# Redesigning an antibody Fv against a GIY-YIG domain protein

The starting design was an antibody Fv lying across strands and neighboring helices of its target, a GIY-YIG domain-containing protein from Pseudomonadota. All structures and outcomes here were predicted computationally, not measured.

Target: MWHLYLLECKGGAYYAGITNNLDARFKAHLDGKGAKFTRANPPLKVLVSKQYANRSEASIAEAQLKRLPRSEKLAFFER

Starting design: VH: EVTLKESGPALVKPTQTLTLTCTFSGFSLSPSTIAGGWIRQPPGKALEWLANINLVGKKEYNPSLKNRLTISKDTSKNQVVLTMTNMDPVDTATYYCARVFAGALSVWGQGTMVTVSS VL: DIQMTQSPSSLSASVGDRVTITCLASEDINDKLAWYQQKPGKAPKLLIYAASILKSGVPSRFSGSGSGTDYTLTISSLQPEDFATYYCQQYRGIPYTFGGGTKVEIK

Here is the predicted structure of the unmutated complex.
């Protein structure tokens, strides 16, 4: 199972990513080992996540999410 | 559709510990997919938030009650569990569990009435 | 603690009326606000989260607005099934406090 997830970061920024292990990936972000963006904008919490059958489907959803304006990102996870 | 149901005793004596269990159903779960919270409502009164546990297991407690509350989750059983120690008649209320989504309480259980009396 | 002052405490309105309920937070809550509907003997139901996002399946006559400390729930055309008590809740900071509620009665 693959997850699309959204982090709330310091300063209110959102970070989107995909993973097959949400807990480990979030710990990596907290430890500064996740991404350049989350080193500069430390993560506060995982806001939402959604499951996908494989990495390909999660990647497509990630691309769709990243094209959305901030105001629509949370509602995407209801779909 | 996810649904939630509370279970636990309807009657508790003063000083006893209350254990309430919230069971999630209607979706496939992994250890990192359950986020839940507990809220209570005394008869005829407003809602009071008690505790949350998030997607990665971080726990948050109402500071006025934090010495009395413990929240945990058991992802193998799709459950979130609350314990509340040293119960008192003023703790008489309907207790709700809820799914946490984006910080809000998106789906609520039906509630369970807990009466604390001798 | 962040205080949530909800007004009015009750109101009566006719079917079709526009109804406005307000919540004032004692400090900036950065749109971390939810609105719930609770009918007698039932659990609350989420209507709006993040101040203005309508939860999926909630009728479009419900809307949320505001920012900072001042937030509003609007029902654009009141229906008989909207008889309920409405609560706001902030989730910016622990404890995640609720307003005192607004009871809406249909004339």
């Amino acid at each position: 199972m693959w997850h699309l997830y959204l982090l709330e970061c310091k300063g209110g920024a959102y970070y989107a990513g995909i993973t097959n292990n949400l807990d480990a990936r979030f710990k990596a972000h907290l430890d500064g080992k996740g991404a350049k963006f989350t080193r500069a904008n430390p993560p506060l919490k995982v806001l939402v996540s959604k499951q996908y059958a494989n990495r390909s489907e999660a990647s497509i959803a990630e691309a769709q999410l990243k094209r959305l304006p901030r105001s629509e990102k949370l509602a995407f996870f209801e779909r | 559709e996810v649904t939630l149901k509370e279970s636990g005793p309807a009657l508790v004596k003063p000083t006893q510990t209350l254990t309430l269990t919230c069971t999630f159903s209607g979706f496939s779960l992994s250890p990192s997919t359950i986020a839940g919270g507990w809220i209570r409502q005394p008869p005829g009164k407003a809602l009071e938030w008690l505790a949350n546990i998030n997607l990665v297991g971080k726990k948050e407690y109402n500071p006025s009650l934090k010495n009395r509350l413990t929240i945990s989750k058991d992802t193998s059983k799709n459950q979130v569990v609350l314990t509340m120690t040293n119960m008192d008649p003023v703790d008489t209320a309907t207790y709700y569990c809820a799914r946490v989504f984006a910080g809000a309480l998106s789906v609520w259980g039906q509630g369970t009435m807990v009466t604390v009396s001798s | 603690d962040i205080q949530m002052t909800q007004s009015p405490s009750s109101l009566s309105a006719s079917v079709g009326d526009r109804v406005t309920i307000t919540c004032l937070a004692s400090e900036d809550i950065n749109d971390k606000l939810a609105w719930y509907q609770q009918k007698p003997g039932k659990a609350p139901k989420l209507l709006i989260y993040a101040a203005s996002i309508l939860k999926s399946g909630v009728p479009s006559r419900f809307s949320g607005s505001g920012s900072g400390t001042d937030y509003t729930l609007t029902i654009s055309s009141l229906q008989p099934e909207d008889f309920a008590t409405y609560y706001c809740q902030q989730y910016r900071g622990i404890p995640y406090t609720f307003g005192g509620g607004t009871k809406v009665e249909i004339k």

With each chain numbered sequentially, heavy Leu55 and Phe101 flanked target Val48, while heavy Ala102 paired its backbone with target Leu47. Light Tyr49 rested on target Leu74 and Glu78, and light Lys32 formed a salt bridge with target Glu8. Each candidate was built from and compared with the reference, the best design so far.

## 1. Heavy F101K, heavy A102W and light Y49A

The three original residues together contacted target Leu47, Val48, Leu74, Phe77 and Glu78. This candidate was a far poorer predicted binder. It had no reliable pose, perhaps because two aromatic contacts vanished while a small residue became bulky, but the effects could not be separated.

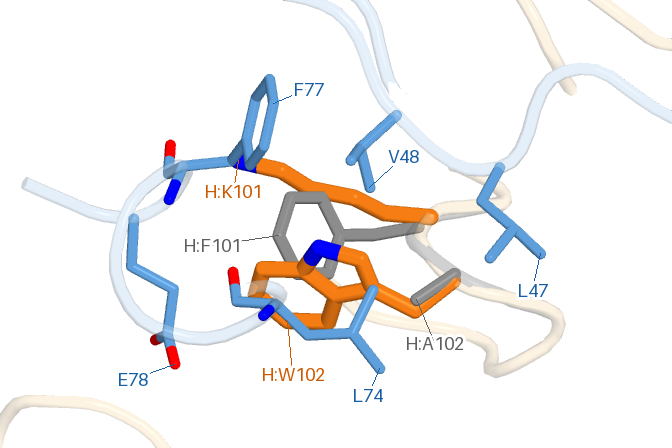
Heavy A102W and F101K are laid onto the earlier pose near target Leu47, Val48 and Phe77, with old side chains gray, new ones orange and target residues blue. Only one of the repeated predictions is pictured each time, with dashes for its possible hydrogen bonds; some don't hold up in repeat predictions, and the text doesn't count them.

## 2. Heavy K58Q

Heavy Lys58, in CDR-H2, had no consistent target contact. The glutamine version was expected to be a stronger binder and became the reference. Gln58 only grazed target Phe26, too little to explain the gain, although removing a charge beside a hydrophobic patch may have helped.

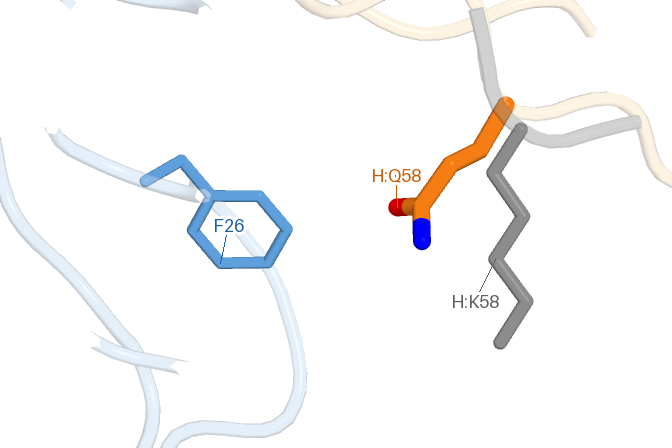
Heavy K58Q is shown with target Phe26.

## 3. Heavy G103D

Heavy Gly103, in CDR-H3, lacked a steady partner. Aspartate gave a better predicted binder and was carried forward. It lay against target Lys45 and formed a salt bridge with it, which apparently outweighed any repulsion from nearby target Glu8.

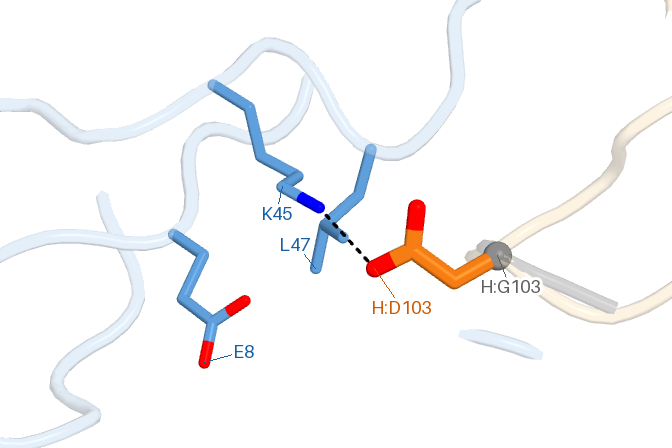
Heavy G103D is shown with target Glu8, Lys45 and Leu47.

## 4. Light Y49K

Light Tyr49, a framework residue, covered target Leu74 and Glu78 and hydrogen-bonded to the latter. With lysine, the design was expected to be a far weaker binder. Lys49 formed a salt bridge with Glu78 but lost Leu74, and light Ser56 lost its bond to Glu78. Even with new contacts elsewhere to target Leu44 and Lys45, charge pairing seemed a poor substitute for the ring's packing.

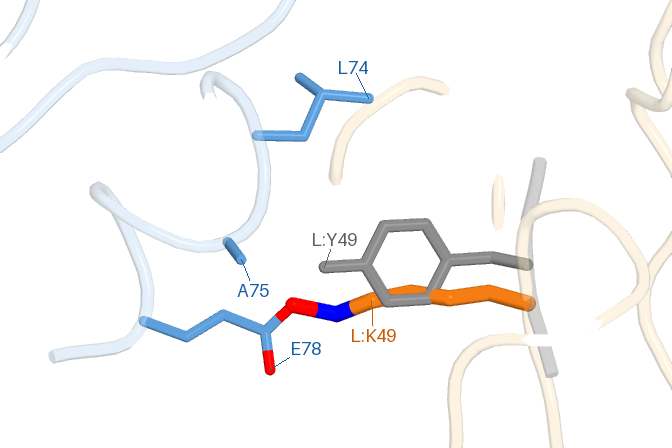
Light Y49K appears beside target Leu74, Ala75 and Glu78.

## 5. Heavy Q58L, heavy A102F and light K32D

Heavy Gln58 now leaned on target Phe26, heavy Ala102 met target Leu47 and Leu74, and light Lys32 paired with target Glu8. The result was a much poorer predicted binder, with no dependable placement. Crowding at heavy 102 and repulsion between light Asp32 and Glu8 were both plausible causes.

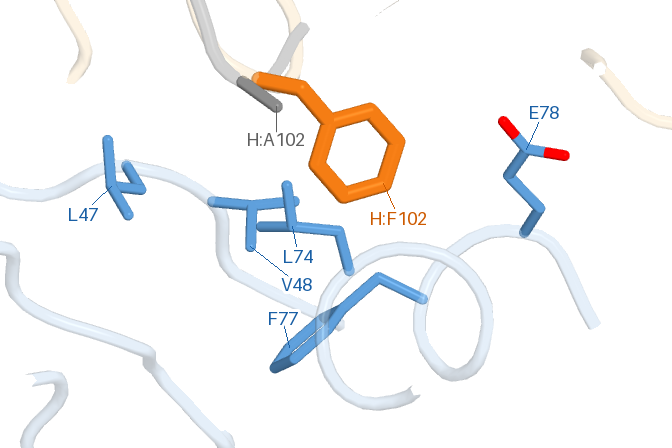
Heavy A102F is shown near target Leu47, Val48 and Leu74.

## 6. Heavy L55D, V56F and D103Q

Heavy Leu55 contacted target Val48 and Ser49, heavy Val56 sat among target Leu22, Phe26 and Val46, and heavy Asp103 paired with target Lys45. This combination was expected to be a much weaker binder and could not be positioned reliably. Burying a charge, adding bulk and removing a salt bridge could each have contributed.

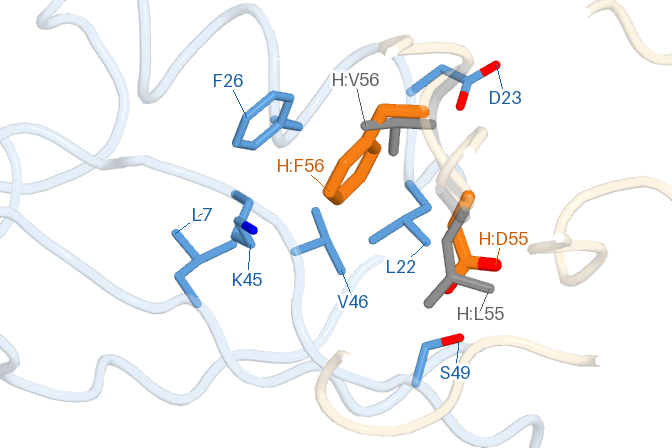
Heavy V56F and L55D are laid onto the earlier pose near target Leu22, Phe26, Val46 and Ser49.

## 7. Heavy S32N

Heavy Ser32, in CDR-H1, brushed target His3 and Gln51. Asparagine made a comparable predicted binder, so the reference stayed. Its new contact with target Leu22 apparently added little, as might be expected for a polar amide against a hydrocarbon side chain.

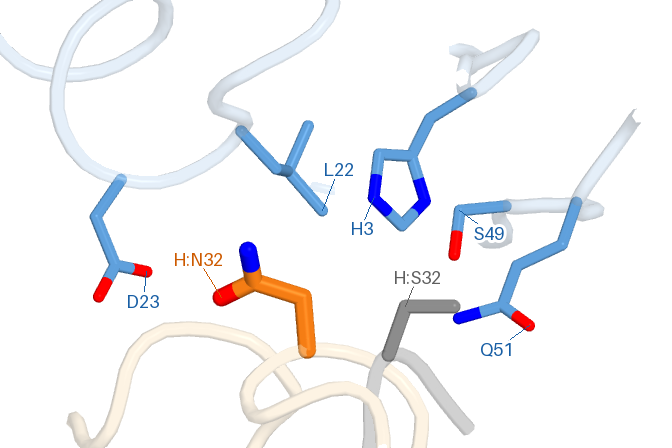
Heavy S32N appears with target His3, Leu22 and Gln51.

## 8. Heavy S32N, heavy N54D and light D31G

Heavy Ser32 skimmed target His3 and Gln51, heavy Asn54 just reached target Lys45, and light Asp31 had no stable contact. The candidate was a better predicted binder, and all three replacements were kept.

The contacts did not explain why: heavy Asn32 and Asp54 only grazed His3 and Lys45 respectively, light Gly31 stayed unengaged, and heavy Ser30 lost its packing on Gln51. Since S32N alone had changed little, the altered charges may have mattered, but neither was tested separately.

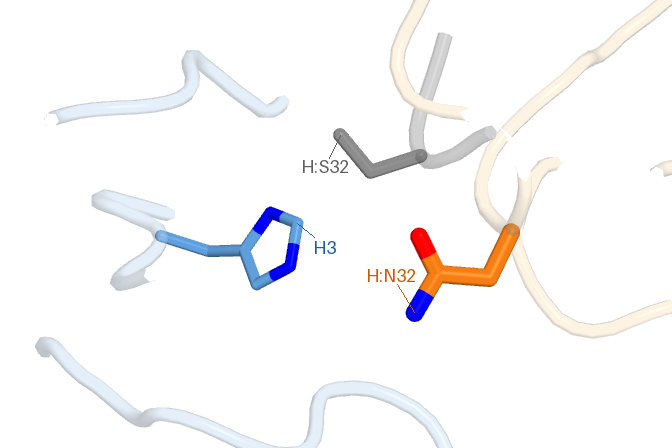
Heavy S32N is shown near target His3, with the old binder laid onto the new pose.

## 9. Heavy N32V, light Y49F and light K55R

Heavy Asn32 lightly touched target His3, light Tyr49 engaged target Leu74 and Glu78, and light Lys55 brushed Glu78. Replacing them produced a poorer predicted binder.

Light Phe49 kept Leu74 but lost Glu78, and light Ile53 slipped off Leu74. A salt bridge from light Arg55 to Glu78 did not compensate, nor did new CDR-H1 contacts with target Gln51. The missing tyrosine hydroxyl was one possible cause.

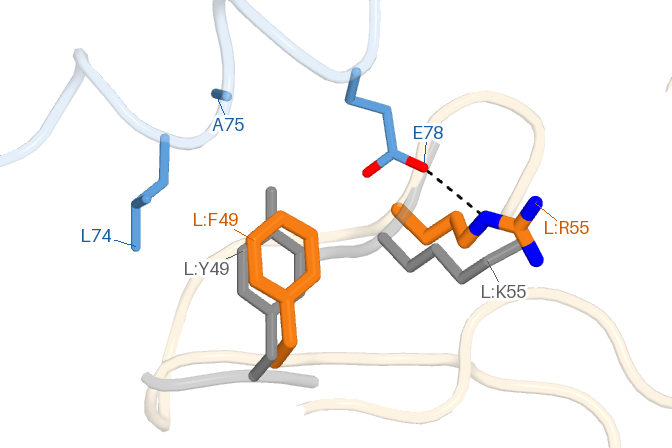
Light Y49F and K55R appear beside target Leu74, Ala75 and Glu78.

## 10. Heavy F101V

Heavy Phe101, in CDR-H3, spanned target Val48, Phe77 and Glu78. The valine candidate was expected to be a far weaker binder. Val101 reached only Val48, although heavy Leu55 picked up target Leu22. The shorter side chain probably could not bridge strand and helix as the ring had.

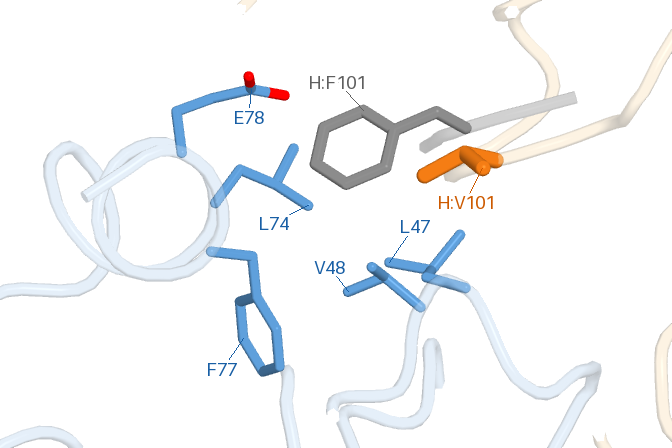
Heavy F101V is shown with target Val48, Phe77 and Glu78.

## 11. Heavy L55W

Heavy Leu55, in CDR-H2, lay along target Val46, Val48 and Ser49. Tryptophan there made a poorer predicted binder. It touched the same three residues, suggesting that the larger ring fitted less comfortably without gaining partners.

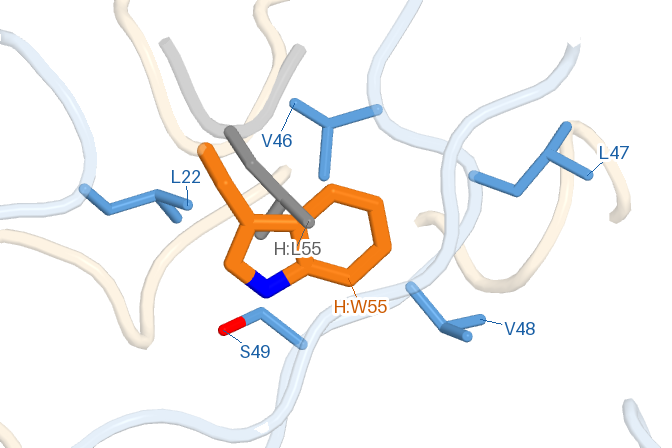
Heavy L55W appears with target Val46, Val48 and Ser49.

## 12. Heavy T33S

Heavy Thr33, in CDR-H1, made no lasting target contact. The candidate was expected to be about as strong a binder as the reference and was not kept. Serine also stayed unengaged, so the lost methyl group probably mattered little.

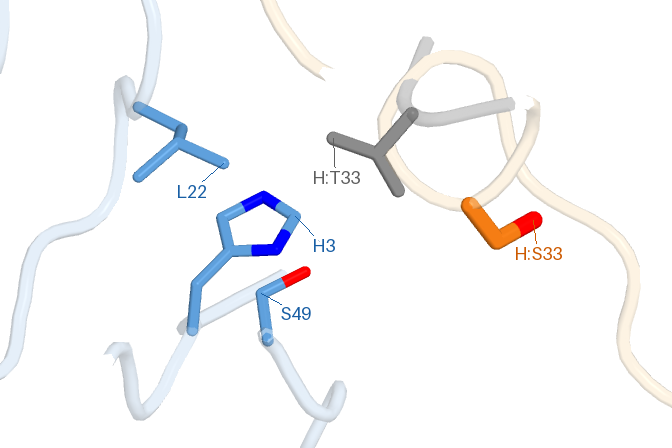
Heavy T33S is shown with target His3, Leu22 and Ser49.

## 13. Heavy V56E, light A50V and light S56Y

Heavy Val56 nestled against target Leu22, Phe26 and Val46, light Ala50 grazed target Leu74, and the backbone of light Ser56 bonded to target Glu78. A far poorer predicted binder resulted.

Both light replacements kept their contacts, but heavy Glu56 lost Leu22. Heavy Gln58 left Phe26, light Ile53 left Leu74, and heavy Ala102 lost its backbone bond to target Leu47. A charge in the hydrophobic patch may have unsettled the interface, though V56E was never tested alone.

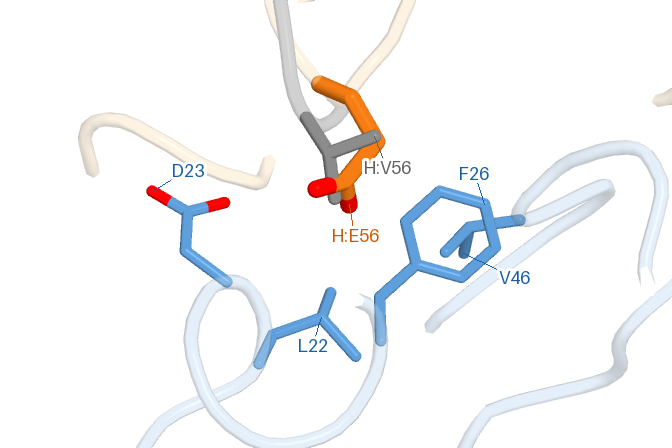
Heavy V56E appears among target Leu22, Asp23, Phe26 and Val46.

## 14. Heavy E60W, light K55H and light S56Y

Heavy Glu60 and light Lys55 made glancing contacts with target Lys45 and Glu78 respectively, and light Ser56 bonded to Glu78 through its backbone. As a predicted binder, this candidate roughly matched the reference, which stayed.

Heavy Trp60 still only brushed Lys45. Light His55 hydrogen-bonded to Glu78, while light Tyr56 kept the backbone bond and added packing. These positions seemed tolerant, perhaps because they were peripheral.

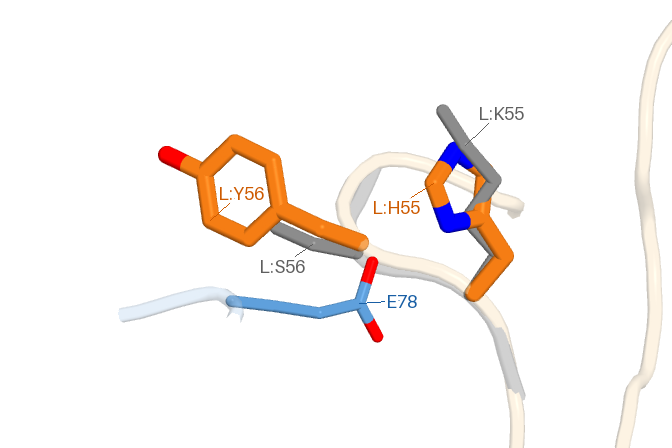
Light S56Y and K55H are shown with target Glu78.

## 15. Heavy S30Q

Heavy Ser30, in CDR-H1, hydrogen-bonded to target Gln51. Glutamine gave a similar predicted binder and was not adopted. It rested against Gln51 and bonded to its backbone, probably an even trade of polar contacts.

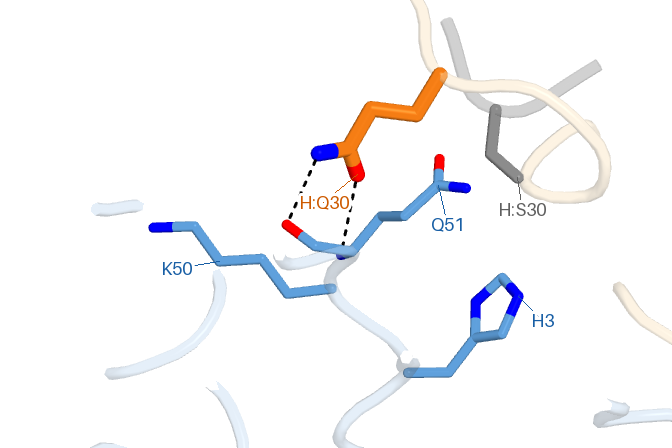
Heavy S30Q appears near target His3, Lys50 and Gln51.

## The final design and what the predictions favored

Candidate 8 was the best overall and was expected to be a far stronger binder than the start. It carried heavy S32N, N54D, K58Q and G103D, plus light D31G.

Final design: VH: EVTLKESGPALVKPTQTLTLTCTFSGFSLSPNTIAGGWIRQPPGKALEWLANIDLVGQKEYNPSLKNRLTISKDTSKNQVVLTMTNMDPVDTATYYCARVFADALSVWGQGTMVTVSS VL: DIQMTQSPSSLSASVGDRVTITCLASEDINGKLAWYQQKPGKAPKLLIYAASILKSGVPSRFSGSGSGTDYTLTISSLQPEDFATYYCQQYRGIPYTFGGGTKVEIK

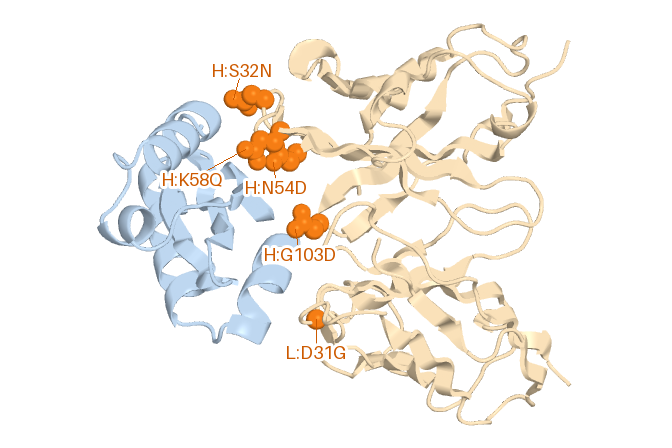
The final complex shows the target in pale blue and the binder in pale orange, with side chains changed from the start as orange spheres.

The predictions favored aromatic anchors, with heavy Phe101 spanning target Val48 and Phe77, and light Tyr49 covering target Leu74 and Glu78. Aliphatic heavy Leu55 and Val56 suited the hydrophobic surface around target Val46, while small heavy Ala102 held the backbone pairing with target Leu47. Around this core, they favored neutral glutamine at heavy 58 and aspartate at heavy 103 facing target Lys45, with light Lys32 still opposite target Glu8.

The clearest things to avoid were valine at heavy 101, lysine at light 49 and tryptophan at heavy 55. Combined replacements also argued, less directly, against bulk at heavy 102 and acidic side chains at heavy 55, heavy 56 or light 32.